Student: The target is an NlpC/P60 family protein from Paenibacillaceae.

Its sequence is: MSTAAFASSQQQGQQDEGNGYTANTRVAATYTPTTTQRAFSAPASSSVSSNGIVNTAKSLQGKVRYVFGVRDQSHLIFDCSSYTQYVFQLNGKPIPWGSKAQAHVGTYVPRNQLQPGDLVMFSVSTPGQINHVGIYIGNGQFINNLPHQGVVISNFNSSYWTSHYITGRRV

The starting minibinder is: NKEENKLFKQMEKVMDSLNEEQKKKFQRFNLRIYEKKGSVDGWLKEMRKLFERHGSKFFRKFIQ

Folding the sequences together gives this model.
């Protein structure tokens, strides 16, 4: 369940930030900003999907606290798997609590066929045992609930997460 | 942090040994500690103290 302190260095999400790289500068409001530059460089990340699972998962960043063995949706206190359970429940897809139980839902997905919204399971405490779960969100990233950081985007392809990866599931 | 990993391994062992009713009691216990301490760090420190003081028998006092 815990991905403890060493996972925290891998929490530097390489995400996102809408950068407007429009050619036109923004002028003070004495005049309408020129041309259409507003239009585009919207910081829509290409990894932002219409997928309801991913959208719900991301919307909980900064709002969740981690406590082992807890699911309290009124105060948004979850562990790793009750967080994923809550996200899936809000999208009409009930799954059980528990990363080991979640490893048996839906269908197996090979690592190279993961898609945004798939569950990803890891062994982060007792070796060889599934005890952590998150949601793949594309572009080598997954989102998960961690003890100190809460809900964060982590680098799926880091050496740590790659070496601790066990399986993927599509619900 | 190695001490936190040890704590989480201990909590996993406890949860694996509990029936469904006892799991709910453990959930409520963890939540109560978190609420009393006001932070995840406070909850972790308190749980570490309890496991150090009582070991795996700790849950018999609070969960059964």
């Amino acid at each position: 369940m815990s991905t403890a302190a060493f996972a925290s260095s891998q929490q530097q999400g390489q995400q996102d930030e809408g950068n407007g790289y429009t050619a036109n500068t923004r002028v003070a409001a004495t005049y309408t900003p020129t041309t259409t530059q507003r239009a585009f460089s919207a910081p829509a990340s290409s990894s932002v999907s219409s997928n309801g699972i991913v959208n719900t998962a991301k919307s909980l960043q900064g709002k969740v606290r981690y406590v082992f063995g807890v699911r309290d949706q009124s105060h948004l206190i979850f562990d790793c798997s009750s967080y994923t359970q809550y996200v899936f429940q809000l999208n009409g897809k009930p799954i059980p609590w528990g990363s080991k139980a979640q490893a048996h839902v839906g269908t197996y997905v090979p690592r190279n066929q993961l898609q945004p919204g798939d569950l990803v399971m890891f062994s982060v405490s007792t070796p060889g045992q599934i005890n952590h779960v998150g949601i793949y969100i594309g572009n080598g990233q997954f989102i998960n609930n961690l003890p100190h950081q809460g809900v964060v985007i982590s680098n799926f392809n880091s050496s740590y997460w790659t070496s601790h990866y066990i399986t993927g599931r599509r619900v | 942090n190695k001490e936190e990993n040890k704590l989480f391994k201990q909590m996993e062992k406890v949860m694996d040994s509990l029936n469904e009713e006892q799991k709910k009691k453990f959930q409520r216990f963890n939540l109560r500690i978190y609420e009393k301490k006001g932070s995840v760090d406070g909850w972790l420190k308190e749980m570490r103290k309890l496991f150090e003081r009582h070991g795996s028998k700790f849950f018999r006092k609070f969960i059964q």

Tutor: All the structures and outcomes we discuss are model predictions, not experimental results.

Student: What happens with N5I/L44F in the binder?

Tutor: N5 has no consistent partner, and L44 only grazes the target's H148. Computed binding goes down sharply. The variant cannot be placed on the target reliably, so the contacts offer no explanation, and neither substitution can be blamed alone. The starting design remains the template, the design we build on.

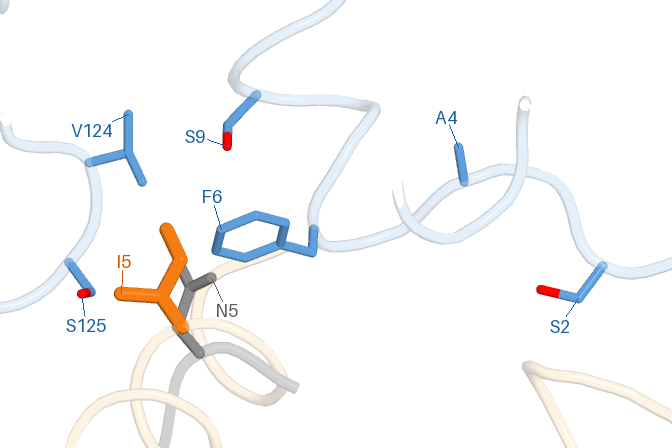
N5I is shown near target F6, S9 and S125, with the old side chain gray, the new one orange and target residues blue. Only one of the repeated predictions is pictured each time, with dashes for its possible hydrogen bonds; the text counts only contacts that most of the models share.

Student: What about M15F/V40L?

Tutor: M15, in helix 1, rests on target F68, while V40, in helix 3, just brushes target R65, Y66 and P147. The pair is predicted to strengthen binding and enters the template. In a shifted pose, F15 reaches target F68, W97 and G98, L40 lies against P147 and H148, and binder E12 gains a salt bridge to target K100. Both larger side chains may fill space better, though this variant cannot divide the credit.

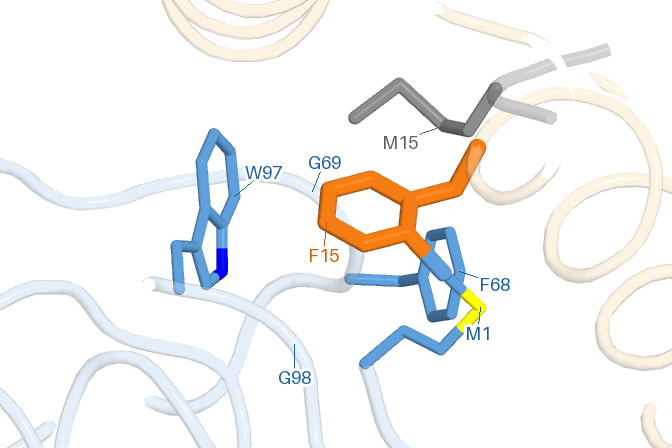
M15F is shown with target F68, W97 and G98.

Student: And F8Y?

Tutor: F8, in helix 1, sits among target T3, A5, Y66, F68 and P147. The calculation favors tyrosine, so we carry it forward. Y8 touches the same residues, which leaves the gain unexplained. Its hydroxyl might suit a partly exposed edge while the ring preserves the packing.

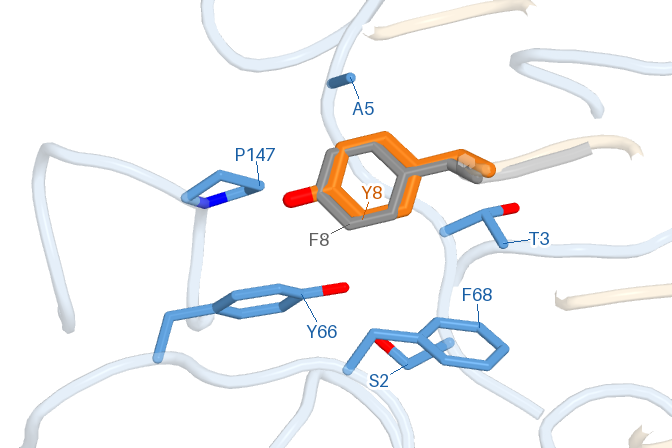
F8Y is shown among target T3, A5, Y66, F68 and P147.

Student: What does F26L/Q27F do in helix 2?

Tutor: F26 lies against target F68 and G69, and Q27 against R71 and W97. This variant is strongly disfavored, and the template stays. No dependable bound arrangement emerges. Removing one ring or adding the other could be responsible, but the pair cannot tell us which.

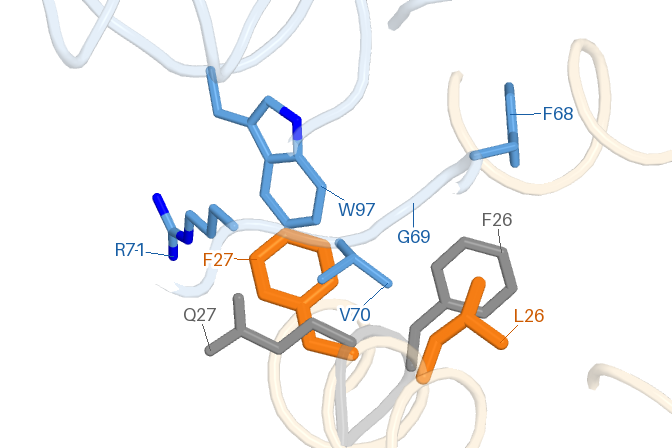
F26L/Q27F is overlaid on the template's pose, beside target F68, G69, R71 and W97.

Student: How does E35R fare?

Tutor: E35, in helix 2, puts its negative charge near that of target D72. Computed binding is essentially unchanged, so the template keeps glutamate. R35 does form a salt bridge with D72 and a hydrogen bond to target H75. Perhaps the cost of taking charged groups out of water and restraining a flexible side chain cancels the benefit.

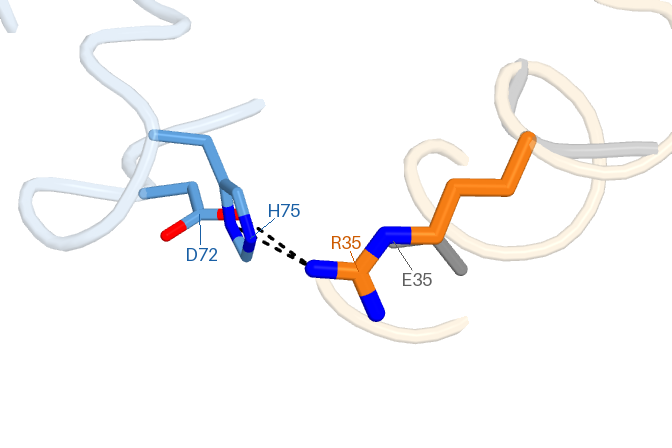
E35R is shown with target D72 and H75.

Student: And F15E/K23Y?

Tutor: F15 touches target M1, F68, W97 and G98, and K23, in helix 2, also leans on W97. The pair is predicted to weaken binding greatly and is dropped. Its position on the target is uncertain. Putting a carboxylate against an aromatic patch is a plausible cost, although K23Y may contribute too.

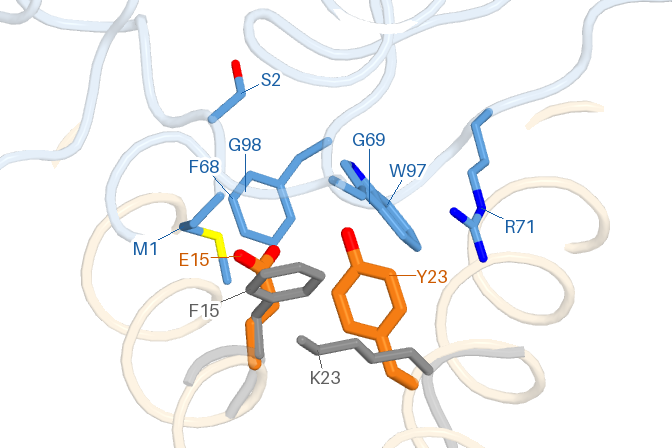
F15E/K23Y is overlaid on the template's pose, near target F68, W97 and G98.

Student: What about N1D, at the binder's very start?

Tutor: N1 sits in a loop and only skims target S9. Computed binding stays about level, and N1 is retained. Aspartate skims S9 too, while binder E12 loses contact with target M1 and T3. Position 1 probably engages too little for this substitution to matter.

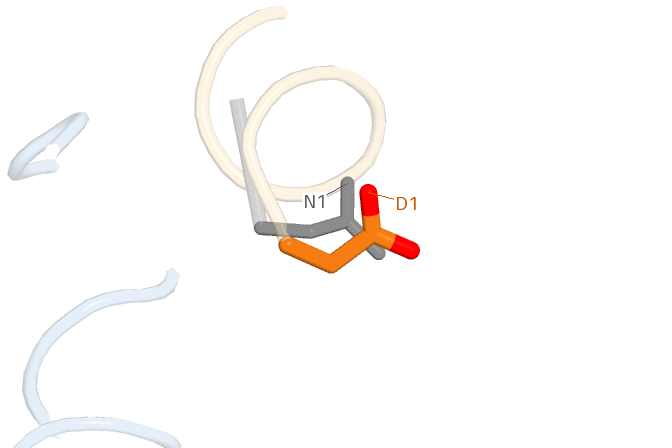
N1D is shown with no target residue near enough to draw.

Student: What happens with E12L?

Tutor: E12, in helix 1, touches target M1, T3 and N131 and hydrogen-bonds to T3 and S125. Computed binding falls steeply, so E12 stays. Leucine contacts target M1, F68 and N131, but the hydrogen bonds vanish and the pose moves. I infer that this spot, near target K100, suits an acidic group better than a hydrocarbon.

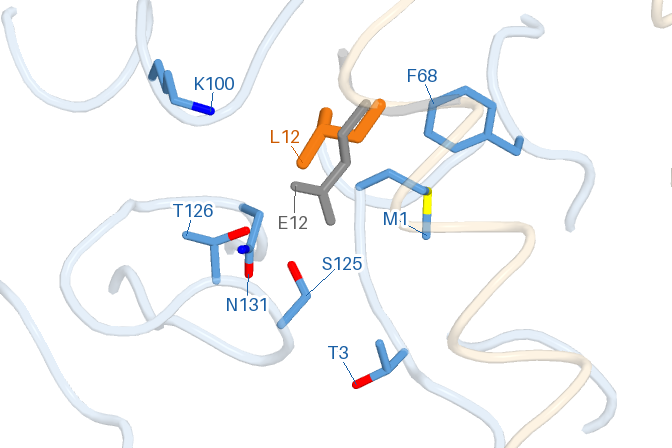
E12L is shown with target F68, K100, S125 and N131.

Student: And F15L?

Tutor: The F15 ring spans target M1, F68, W97 and G98. Leucine is disfavored by the calculation and is not kept. Of those partners it retains only W97. Being hydrophobic seems insufficient here, as a shorter, branched side chain covers less of the patch than a flat ring.

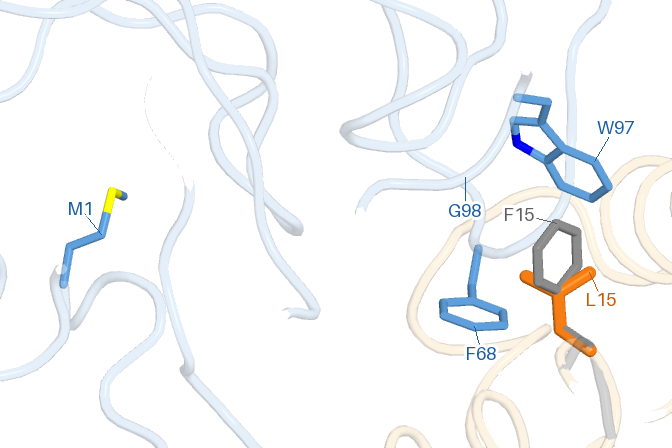
F15L is shown against target M1, F68, W97 and G98.

Student: How about L40N?

Tutor: L40 nestles against target P147 and H148. Asparagine is predicted to weaken binding substantially, and leucine stays. N40 makes only glancing contact with target Y66, V67 and H148, and helix 1 loses some contacts too. Since the two side chains are similar in size, the likely cause is the loss of nonpolar surface against the proline and histidine rings.

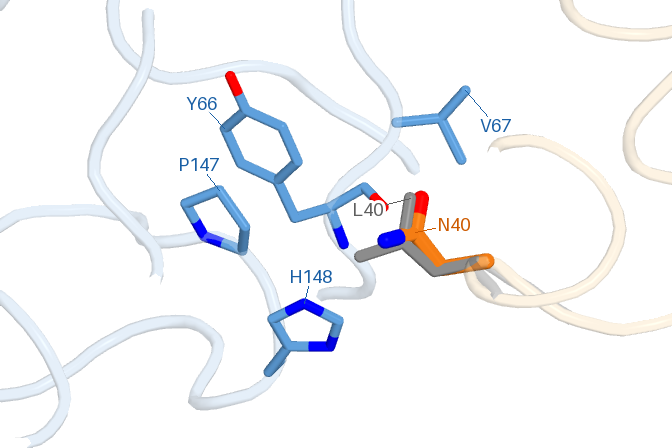
L40N is shown with target Y66, V67, P147 and H148.

Student: What does E12D do?

Tutor: The template's E12 has those hydrogen bonds to target T3 and S125, along with contacts to M1 and N131. The calculation has no clear preference, so glutamate remains. Aspartate gives up these interactions but forms a salt bridge with target K100. Set beside E12L, this suggests that keeping an acidic side chain matters more than keeping particular hydrogen bonds.

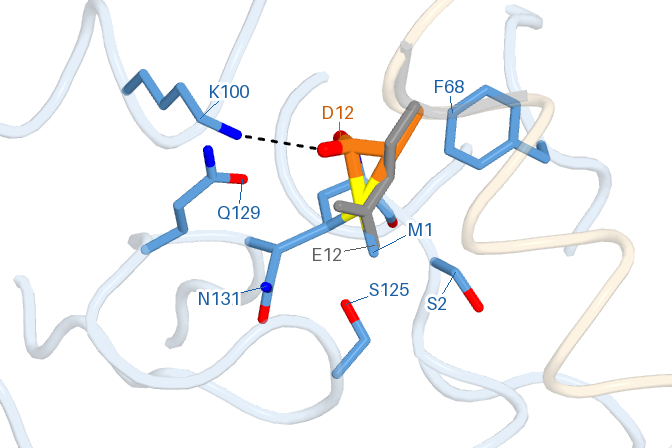
E12D is shown near target K100, S125 and N131.

Student: And Q27F by itself?

Tutor: Q27 lies against target R71 and W97. Computed binding drops a long way, and the template is unchanged. The pose shifts, and F27 finds no lasting partner. A bulky, rigid ring probably fits poorly here, even with a tryptophan nearby. This substitution could account for the F26L/Q27F result, so the effect of F26L remains unknown.

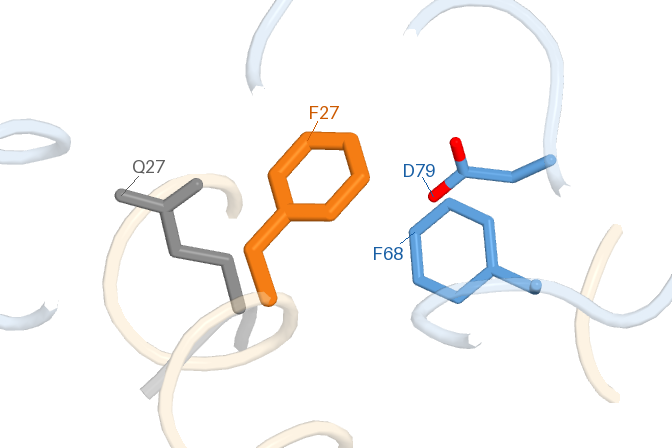
Q27F is shown with the template overlaid on the variant's pose, near target F68 and D79.

Student: What about F15M, restoring the original residue?

Tutor: F15 covers target M1, F68, W97 and G98. The reversal is heavily disfavored, so phenylalanine stays. Methionine holds M1 and F68 but loses W97 and G98, the pose moves, and binder D16 parts from target K100. With L40 still present, this variant shows that F15 matters in its own right, probably by bridging the two aromatic residues.

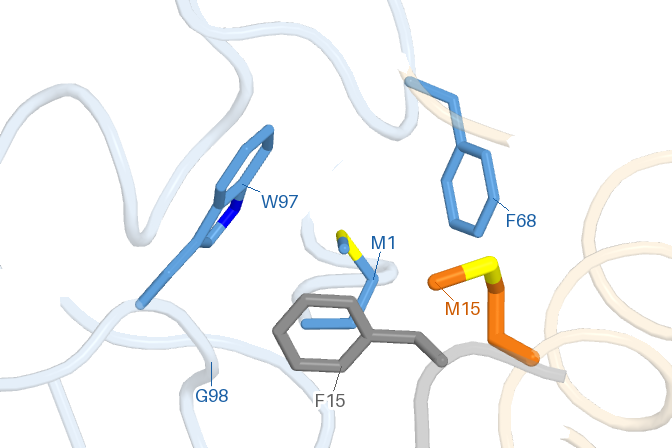
F15M is shown with target M1, F68, W97 and G98.

Student: How does Q27S fare?

Tutor: In the template, Q27 touches target R71 and W97 without a hydrogen bond. Computed binding goes up, and this variant becomes the template. S27 keeps the W97 contact and hydrogen-bonds to the R71 backbone, as glutamine does in the starting pose. A short polar side chain may make that bond more easily in the current arrangement. The gain comes although binder N5 and Y8 lose contact with target F6 and A5, respectively.

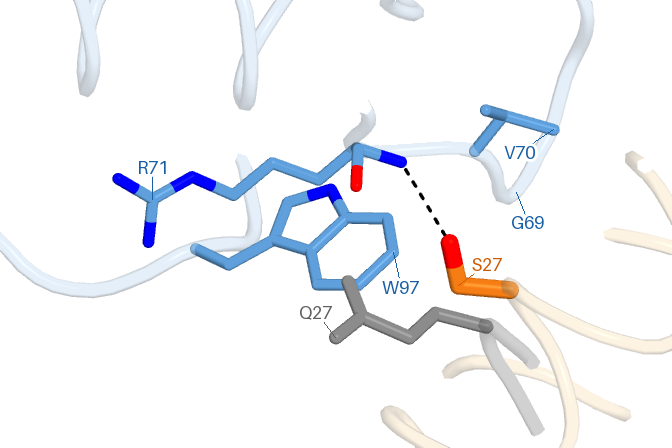
Q27S is shown beside target G69, V70, R71 and W97.

Student: What does E35R do on this template?

Tutor: E35 still sits near the like charge of target D72. Again computed binding hardly moves, and the substitution is left out. This time arginine has no consistent partner. An apparent charge mismatch need not be costly, perhaps because water screens it.

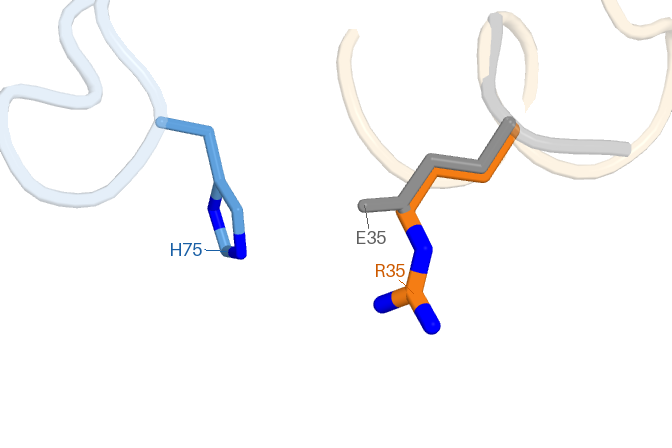
E35R is shown near target H75.

Student: And S27P?

Tutor: S27 bonds to the backbone of target R71 and touches W97. Proline is predicted to weaken binding, so serine stays. P27 keeps W97 but lacks the hydrogen bond. Binder F15 also loses target F68 and G98, and binder D16 loses target K100. Small size alone seems insufficient: proline has no hydroxyl and may distort helix 2.

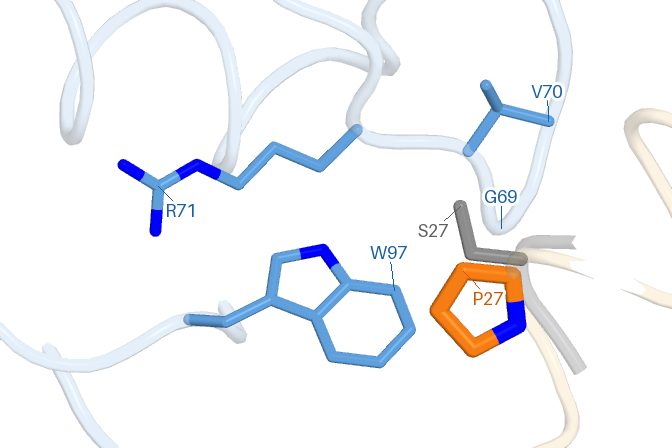
S27P is shown with target G69, V70, R71 and W97.

Student: What happens with F15Y/N30L?

Tutor: F15 now contacts target F68, W97 and G98, while N30, in helix 2, touches target G69 and hydrogen-bonds to its backbone. Computed binding goes down, and the pair is not adopted. Y15 touches target M1 and F68 but leaves W97 and G98. L30 meets F68 and G69 without the hydrogen bond. New links from binder E12 to target K100 and binder S27 to target G69 apparently do not compensate. Either substitution could be responsible.

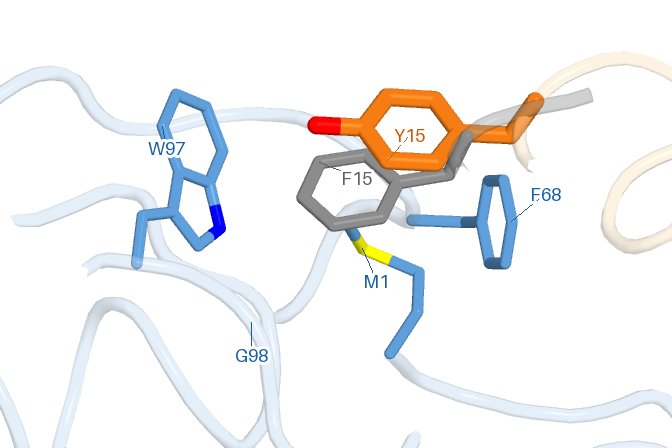
F15Y is shown with target M1, F68, W97 and G98.

Student: Which design comes out best overall?

Tutor: The one carrying F8Y/M15F/Q27S/V40L. It is predicted to bind far better than the start, and its interface is modelled with confidence.

Its sequence is: NKEENKLYKQMEKVFDSLNEEQKKKFSRFNLRIYEKKGSLDGWLKEMRKLFERHGSKFFRKFIQ

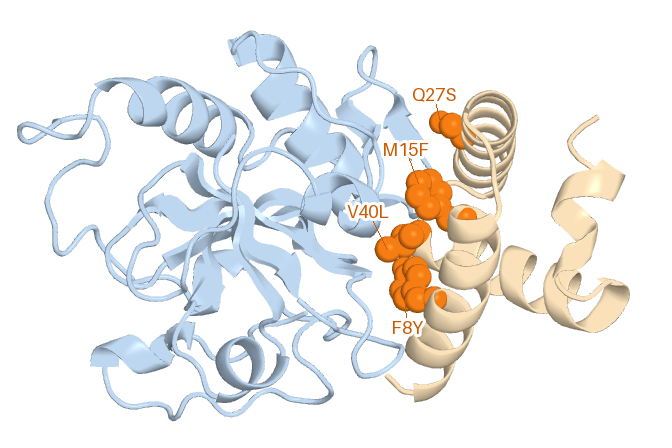
The whole final complex is shown with the target pale blue, the binder pale orange and the F8Y/M15F/Q27S/V40L side chains as orange spheres.

Student: So what does this target want from a binder?

Tutor: The predictions favor aromatic and nonpolar packing around target F68, which binder Y8, M11, F15, F26 and W43 surround. At position 15 they favor phenylalanine, which also reaches target W97 and G98, over leucine or methionine. Tyrosine is preferred to phenylalanine at 8, and leucine to asparagine at 40, against target P147 and H148. Binder M11, F26, Y34 and W43 all make contacts, but no variant tests them individually.

Around that core, the predictions favor an acidic residue at 12, near target K100, S125 and N131, and a small hydrogen-bonding serine at 27, beside the target's R71 backbone. Binder N30 adds a bond to the target's G69 backbone, though its separate value is unknown. N1D and E35R make little difference to computed binding. The substitutions to avoid, by these predictions, are those that remove the ring at 15, replace the acid at 12 with leucine, make 40 polar, or put a bulky ring or proline at 27.